# Shaping a nanobody against a PD(D/E)XK endonuclease domain

The target is a protein containing a PD(D/E)XK endonuclease domain, and the sequence shown may be only part of it. The binder is a nanobody of 124 residues.

Target sequence: MGENSQNTNLASEYYVLSMLYRIGADAYLTLGNKKSVDIVVVKGGETLTIDVKGLKGTTNFPIDNVNKQDEKHYLIFVSFLNNIADPGCLPEVYIVPSQALALEHEEIGNQSLMYQNPKGNRRVVQLSRLRKTYKRYKDKWEYFVESPIVL

Starting nanobody: QVQLVESVGGLVQPGDSLRLSCAASGPTVRIKTMAWFRQVPGKEREFVSHIVGENVIKYADSVEGRFTISRDSAKRTVYLQMNTLAPEDTAAYYCAANLEVPSGLTKPEAYDSWGQGTLVTVSS

Structure prediction before any mutation:
Amino acid sequence: MGENSQNTNLASEYYVLSMLYRIGADAYLTLGNKKSVDIVVVKGGETLTIDVKGLKGTTNFPIDNVNKQDEKHYLIFVSFLNNIADPGCLPEVYIVPSQALALEHEEIGNQSLMYQNPKGNRRVVQLSRLRKTYKRYKDKWEYFVESPIVL
Amino acid sequence: QVQLVESVGGLVQPGDSLRLSCAASGPTVRIKTMAWFRQVPGKEREFVSHIVGENVIKYADSVEGRFTISRDSAKRTVYLQMNTLAPEDTAAYYCAANLEVPSGLTKPEAYDSWGQGTLVTVSS
């Protein structure tokens, strides 16, 4: 259920950090003192911030703090596709600018990005929506480096 | 004020491609939002595409998969690559800009600066 959600969160954060180091990004894990910022990347004299959303399965990701005015904030969605315990698992990853989510919310309303729960409506994005509407953001690791690392 | 100048459009055949450009001049302030609209005579201006910053892109359903928006921030220029053109794409194409990120980016009212438009004709 959610009993291993801290482990899923940590697994996704370290997966993202590892990928960033492999492509030569200047990345730093935060100390957890700022909500919704798990990783900081320094690129071309600018500071980018990343909120990592881990998902054990294939349903949906809770989202918070999307902002159309913040062009330096990204959400990275990591689904382990129900294979998190498999050392050979290749997670499905979407790297989405905070602005893109905020602008879509504004245009189509909260209803299509909402999940009803007992406390009230809650903002989510479904993996199926990432695969369709946000497919342009799949594996966009190059957002975090000045030049693509090849070879 | 930022001034916007579109490239020359043209007359093309169905299935052809055409690339439009729009260059900004005037104050060297950063332009956060750029967009393309089009207008068929007798109809309202229709959203085609916008780009916010470098990476936040949206297309109208009617052009997605065929058109590609891009920008060169150093040249303060936005591009529209139009592939697989059809007679329904015949219109005056307008470049638009806002220095910031306003609400309602698919509506013309969101944009402060406009080009004079360029005609693209796809013969039947």
């Amino acid at each position: 259920m959610g009993e291993n959600s801290q482990n899923t969160n940590l697994a996704s954060e370290y997966y993202v950090l590892s990928m960033l180091y492999r492509i030569g990004a200047d990345a730093y894990l935060t100390l957890g003192n700022k909500k919704s910022v798990d990783i900081v990347v320094v690129k071309g004299g600018e500071t980018l911030t990343i909120d990592v959303k881990g998902l054990k399965g294939t349903t949906n990701f809770p989202i918070d703090n999307v902002n159309k005015q913040d062009e330096k904030h990204y959400l990275i969605f990591v689904s382990f596709l129900n294979n998190i315990a498999d050392p050979g698992c290749l997670p499905e990853v979407y790297i989405v600018p905070s602005q893109a989510l905020a602008l879509e919310h504004e245009e189509i309303g909260n209803q299509s990005l909402m999940y009803q729960n007992p406390k009230g409506n809650r903002r989510v994005v479904q993996l199926s929506r990432l695969r369709k509407t946000y497919k342009r953001y799949k594996d966009k690791w190059e957002y975090f480096v000045e030049s693509p690392i090849v070879l | 004020q930022v001034q916007l100048v579109e490239s020359v459009g043209g007359l093309v055949q169905p299935g052809d491609s055409l690339r439009l450009s729009c260059a900004a001049s005037g104050p060297t302030v950063r332009i956060k939002t750029m967009a393309w609209f089009r207008q068929v005579p007798g109809k309202e201006r229709e959203f085609v595409s916008h780009i916010v910053g470098e990476n936040v892109i949206k297309y109208a359903d009617s052009v997605e998969g065929r058109f590609t928006i891009s920008r060169d921030s150093a040249k303060r220029t936005v591009y529209l690559q139009m592939n697989t053109l059809a007679p329904e794409d015949t219109a005056a194409y307008y470049c638009a800009a806002n220095l910031e990120v306003p609400s309602g980016l698919t509506k013309p009212e969101a944009y402060d600066s406009w080009g004079q438009g360029t005609l693209v004709t796809v013969s039947s």

Numbering is sequential along each chain and follows no antibody scheme. The site on the target includes loop residues K68, Q69 and E71, strand residues Y74 and P97, and helix residues Q99, A100, L103, E106, E107, R136, Y137 and Y143.

Every structure and outcome here is a computed prediction, and none has been checked by experiment. Each variant changes the nanobody and is compared with the reference, meaning the best design so far.

## Around the target's E71 and Y143

What does R30K do in CDR1? It is predicted to be harmless, with no gain either, so the starting design remains the reference. The binder's R30 forms a salt bridge with the target's E71, whereas K30 finds no lasting partner. That bridge appears to be dispensable.

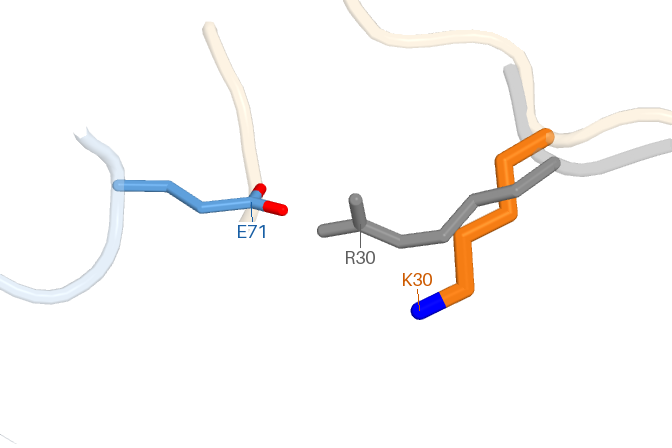
R30K beside the target's E71, with the old side chain in gray, the new one in orange and target residues in blue. Only one of the repeated predictions is pictured each time, with dashes for its possible hydrogen bonds; a bond that most other predictions lack is treated as absent in the text.

How about R30Y + N55H, spanning CDR1 and CDR2? The pair is predicted to be helpful and becomes the reference. Y30 lies against the target's E71 in place of the salt bridge. H55 gives up the backbone hydrogen bond between N55 and target Y137, but rests against target Y74 as well as Y143, a natural setting for a flat ring. The binder's K32 and V101 also gain contacts with target Q69. Neither change can be credited alone.

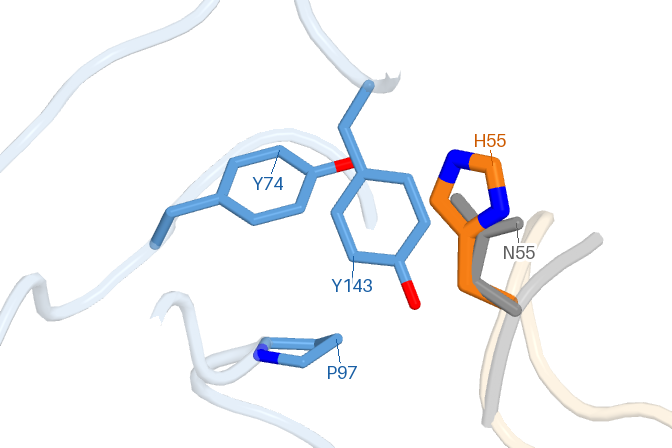
N55H with the target's Y74, P97 and Y143.

What happens with H55Y + S103K, in CDR2 and CDR3? This variant is predicted to be very harmful. Y55 still meets the target's Y143 but loses Y74. The binder's S103 hydrogen-bonds to target K68 and E106, while K103 merely leans on E106. Both new side chains are larger, and either may fit poorly.

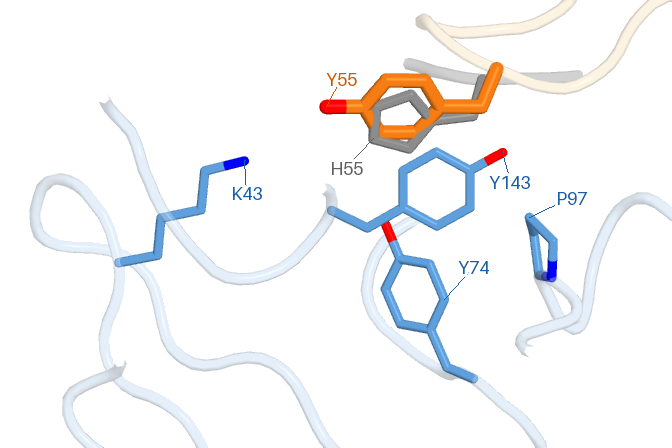
H55Y with the target's Y74, P97 and Y143.

## CDR3 and the target's K68, Q69 and E106

What is the effect of G104N in CDR3? The prediction is that it is harmful. The binder's G104 has no consistent target contact, and N104 only grazes target E106. Further away, the binder's K32 loses its hydrogen bond to the backbone of target Q69, and H55 leaves target Y74. Replacing a flexible glycine may shift how this reference sits.

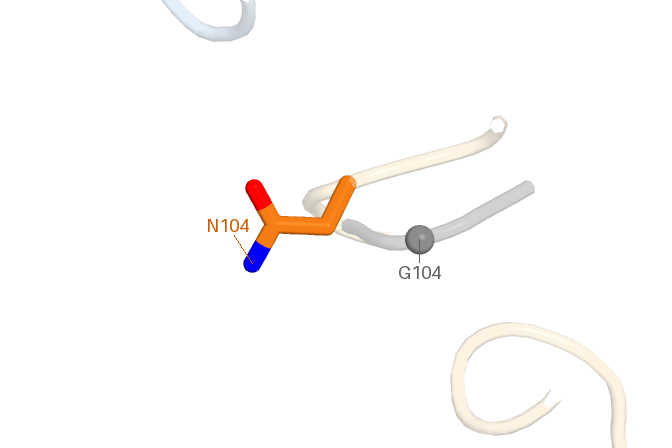
G104N, with no target residue near enough to be drawn.

How does K32R + S103K fare, pairing CDR1 with CDR3? It is predicted to be harmful. R32 trades the hydrogen bond to the target's Q69 backbone for a salt bridge with E71, and K103 again replaces serine's hydrogen bonds with simple contact against target E106. The binder's V101 stops nestling against target K68 and Q69. New CDR2 contacts with target R136 and Y137 evidently do not compensate.

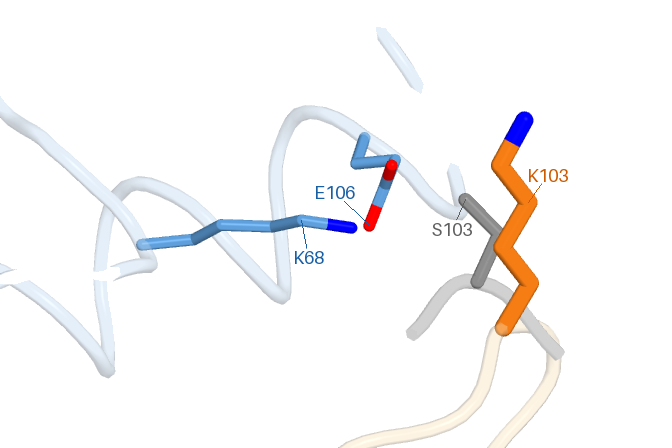
S103K with the target's K68 and E106.

What about asparagines in CDR2 and CDR3, G53N + S103N? Together they are predicted to be very harmful. Where G53 only brushes the target's E71 and Q99, N53 presses on E71 and hydrogen-bonds to Q99. N103 keeps the bond to target K68 but not to E106. The binder's K32 and V101 both lose their hydrogen bonds to target Q69, so the added bulk may be displacing neighboring loops.

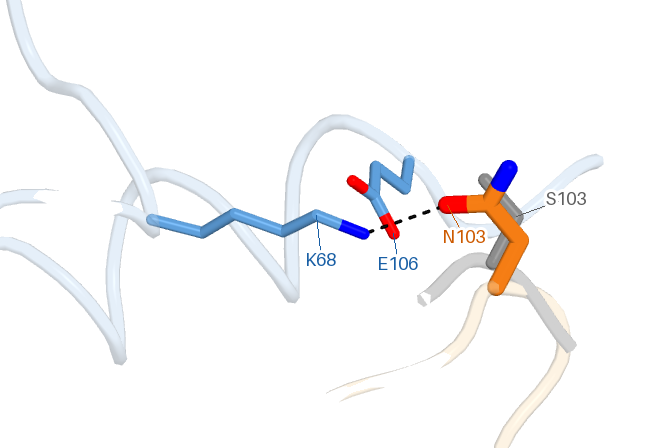
S103N with the target's K68 and E106.

Where does Y30R + G104Y lead? It is predicted to be harmless but no better, and the reference stays. R30 recovers its salt bridge with the target's E71, while Y104 just skims target E106 and E107. Contacts are gained at target R136 and Y137 and lost at K68, Q69 and Y74, perhaps an even trade. Binder position 104 can evidently hold a large residue in this combination.

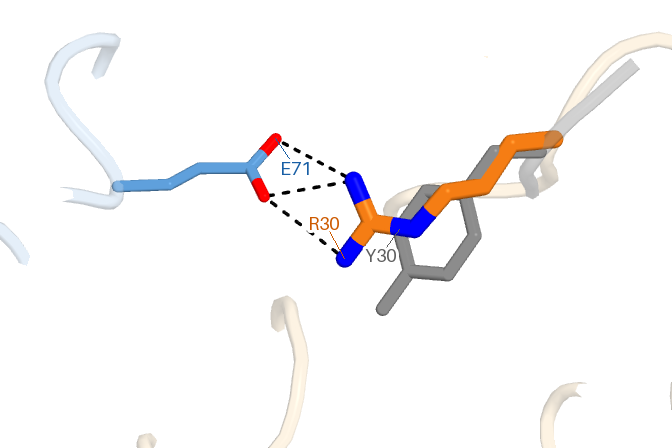
Y30R near the target's E71, with the old binder laid onto the new pose.

## The target's helices at L103, E107 and R136

What comes of I57E + K58R in CDR2? The combination is predicted to be very harmful. I57 hardly reaches the target's R136, whereas E57 makes a salt bridge and a backbone hydrogen bond with it. R58 keeps lysine's bridge to target E107 and adds one to target E104. The binder's K32 loses its bond to target Q69, but the contacts do not readily explain so large a drop.

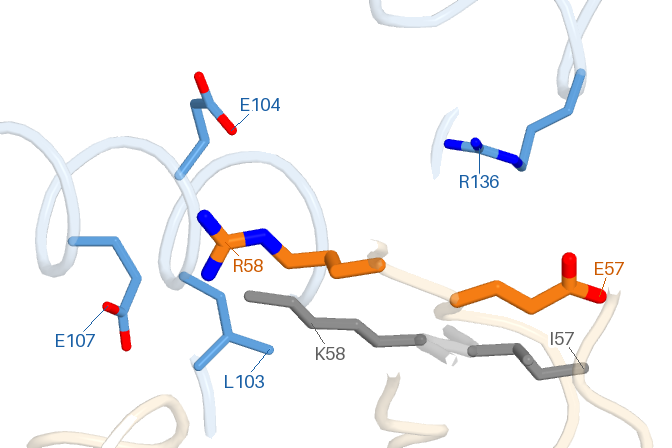
K58R and I57E with the target's L103, E104, E107 and R136.

And I57V + L105F, in CDR2 and CDR3? This pair is predicted to be very harmful. V57 settles against the target's R136, and F105 extends leucine's contact with target L103 to E107. Meanwhile, binder K32, H55 and V101 lose contacts with target Q69, Y74 and K68, respectively. The bulkier ring may lever the binder out of position, though its effect is not isolated.

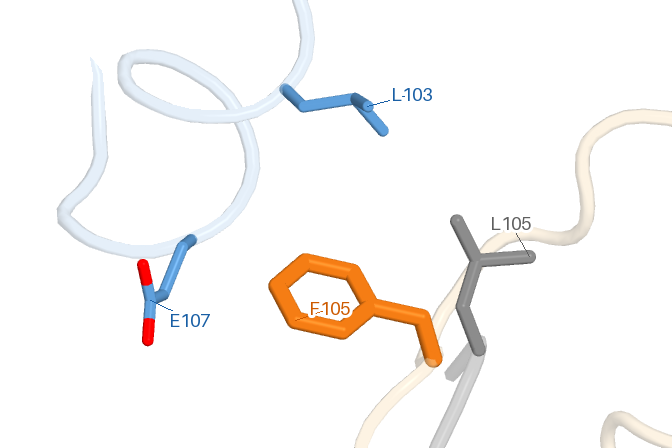
L105F with the target's L103 and E107.

What do the charged residues of Y30E + S103R bring? They are predicted to be harmful. E30 puts a negative charge beside the target's E71, where repulsion is expected. R103 forms a salt bridge with target E106 but gives up serine's hydrogen bonds. The binder's hydrogen bonds to target Q69 and its contact with Y74 also disappear.

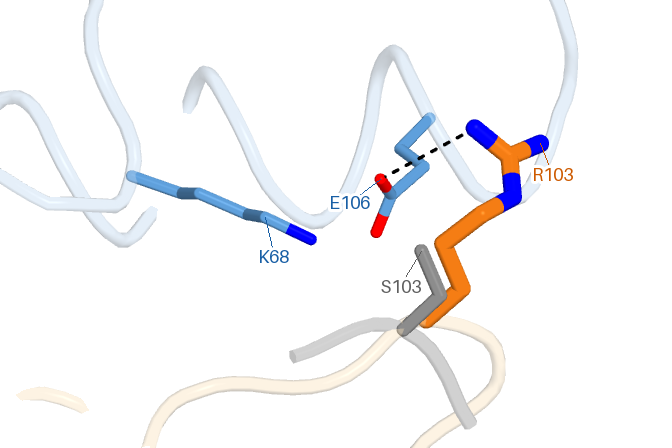
S103R with the target's K68 and E106.

## CDR2 over the target's P97, Q99 and A100

How does the design respond to V56I? This small change is predicted to be very harmful. I56 touches the same target residues as valine: P97, Q99 and A100. Yet the binder loses contacts with target Q69 and Y74, suggesting that a single extra methylene group disturbs a close fit.

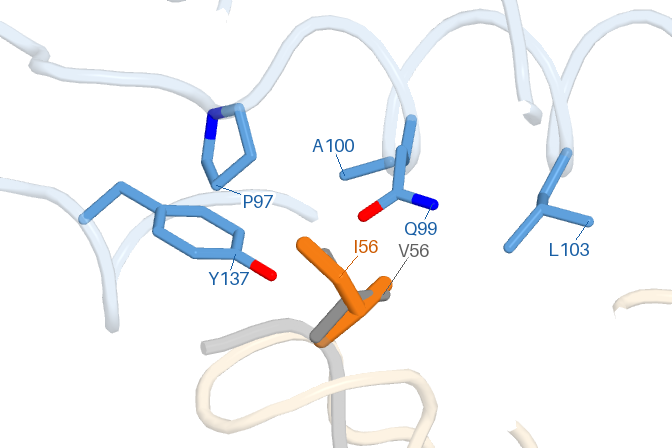
V56I with the target's P97, Q99, A100, L103 and Y137.

What if the change is V56L? Leucine is also predicted to be very harmful. Valine's fit against target P97, Q99 and A100 gives way to a complex that cannot be modelled reliably. All these side chains are hydrophobic, so size and shape probably decide the matter.

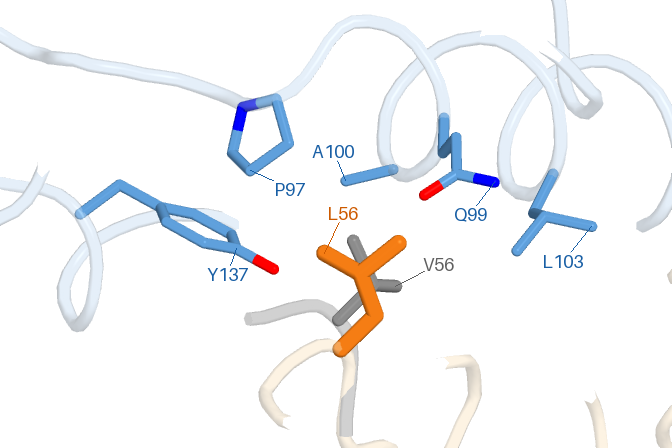
V56L with the target's P97, Q99, A100, L103 and Y137.

What does V56E + E100Y do across CDR2 and CDR3? The variant is predicted to be very harmful, and its placement is too uncertain to assign contacts. Glutamate brings length and charge to the spot valine fills, which may be enough to explain the result. However, replacing the binder's E100, which only grazes target Q69, could also contribute.

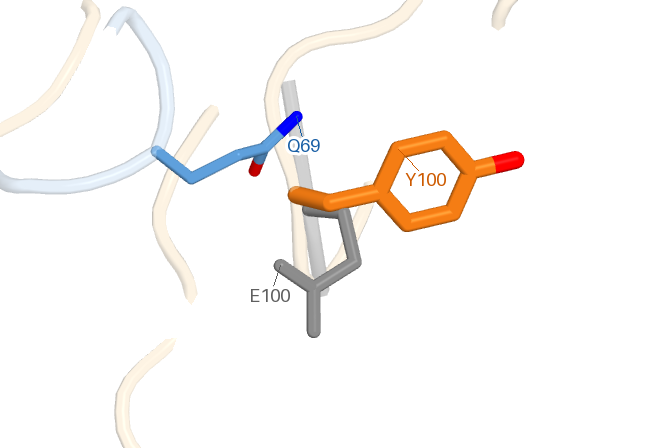
E100Y near the target's Q69, with the variant laid onto the earlier design's pose.

How does CDR2 take G53P + I57T? The predicted effect is very harmful, with no dependable binding arrangement. The original residues make only glancing contacts, G53 with target E71 and Q99, and I57 with target R136. Proline restricts the backbone far more than glycine and may distort the loop, although threonine's share is unknown.

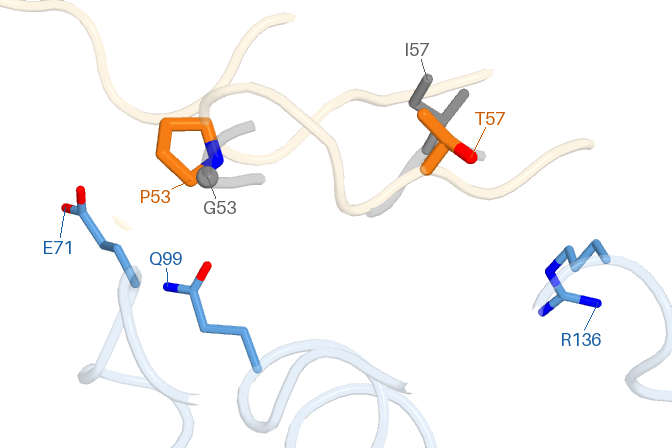
G53P and I57T with the target's E71, Q99 and R136.

## The binder's loops and their flanking residues

What follows from E100D + V101H in CDR3? These changes are predicted to be very harmful, leaving the binder's position unresolved. In the reference, E100 scarcely meets the target, but V101 lies against target K68 and Q69 and makes backbone hydrogen bonds with both. A larger, polar histidine may not fit there, and the shorter aspartate might alter the loop.

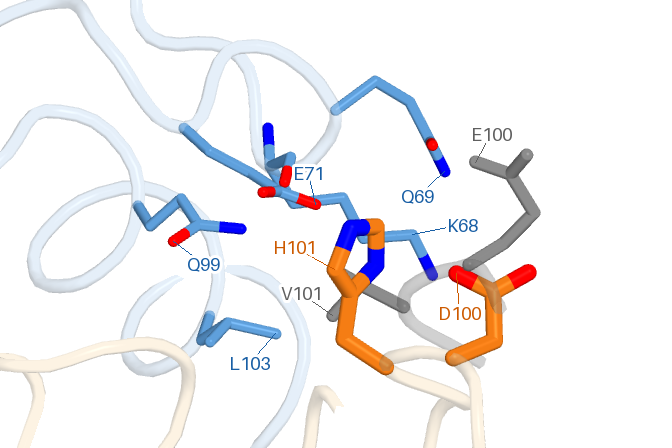
V101H and E100D with the target's K68, Q69, E71, Q99 and L103.

What about T33V + G104N, in CDR1 and CDR3? This variant is predicted to be helpful and becomes the reference. Neither position holds a steady target contact before or after. The binder's I57 gains a backbone hydrogen bond with target R136, while V101 loses its own with target K68. Since G104N alone is harmful, T33V makes the difference, by itself or in cooperation with N104. The contacts do not show why, though swapping a hydroxyl for a methyl may improve packing within the nanobody.

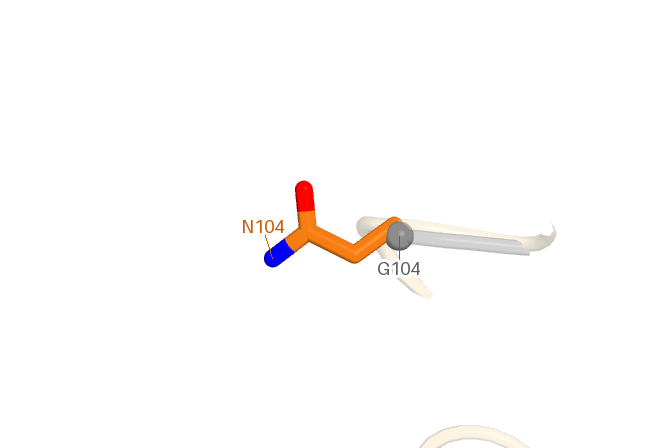
G104N, with no target residue close enough to appear.

How does H55A + P102V turn out, in CDR2 and CDR3? It is predicted to be very harmful and yields no trustworthy model of the complex. Alanine removes the ring that rests on the target's Y74 and Y143. The binder's P102 only brushes target K68 and E106, but its rigidity may help shape CDR3. Either loss could matter.

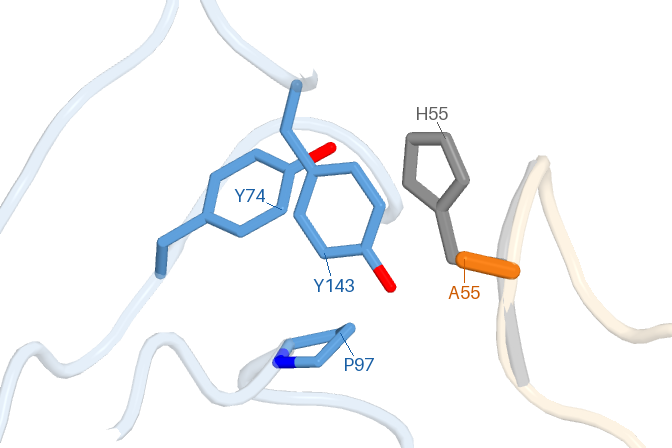
H55A with the target's Y74, P97 and Y143, the variant laid onto the earlier design's pose.

What does I57E do alone in CDR2? It is predicted to be helpful and gives a new reference. A salt bridge with the target's R136 replaces isoleucine's backbone hydrogen bond, and the complementary charge plausibly explains the gain. This casts suspicion on K58R in the earlier pair, although the reference has also changed since then.

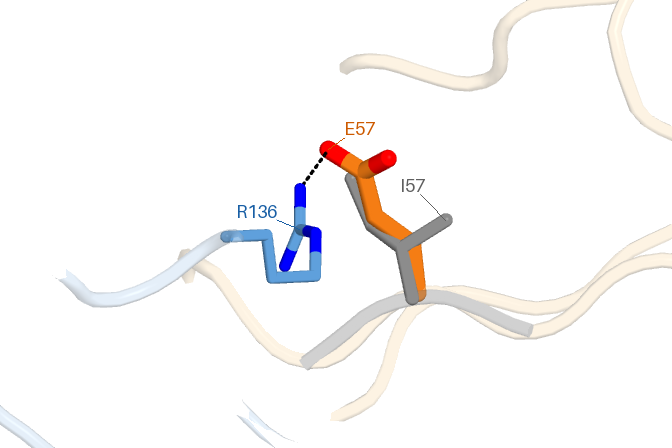
I57E with the target's R136.

## The whole interface

The best design carries R30Y + T33V + N55H + I57E + G104N. It is predicted to be far better than the start, with a confidently modelled interface.

Final nanobody: QVQLVESVGGLVQPGDSLRLSCAASGPTVYIKVMAWFRQVPGKEREFVSHIVGEHVEKYADSVEGRFTISRDSAKRTVYLQMNTLAPEDTAAYYCAANLEVPSNLTKPEAYDSWGQGTLVTVSS

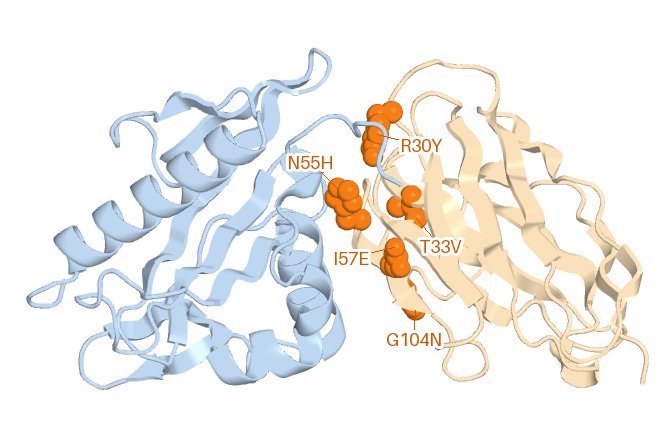
The final complex, with the target in pale blue, the binder in pale orange and side chains that differ from the start as orange spheres.

## What this target wants from a binder

The predictions favor a compact hydrophobic center, with binder V56 on target P97, Q99 and A100, and binder V52 on target Q99 and L103. Beside it, they favor the modest ring of H55, which lies against target Y74 and Y143 and hydrogen-bonds to Y74. Opposite charges line the helices, with binder E57 facing target R136 and binder K58 facing target E107.

At the target's loop, the favored design sets V101 against K68 and Q69, K32 against Q69 and E71, and Y30 against E71. A salt bridge from binder position 30 seems optional. Away from direct contact, V33 and N104 are favored together.

The predictions argue most clearly against enlarging V56, and against N104 without V33. With less certainty, because these changes come in pairs, they discourage replacing the binder's G53, H55, K58, V101, S103 or L105, or putting an acid at position 30. Extra local contacts often accompany losses at the target's Q69 or Y74, so a side chain is best judged by how the whole interface fits around it.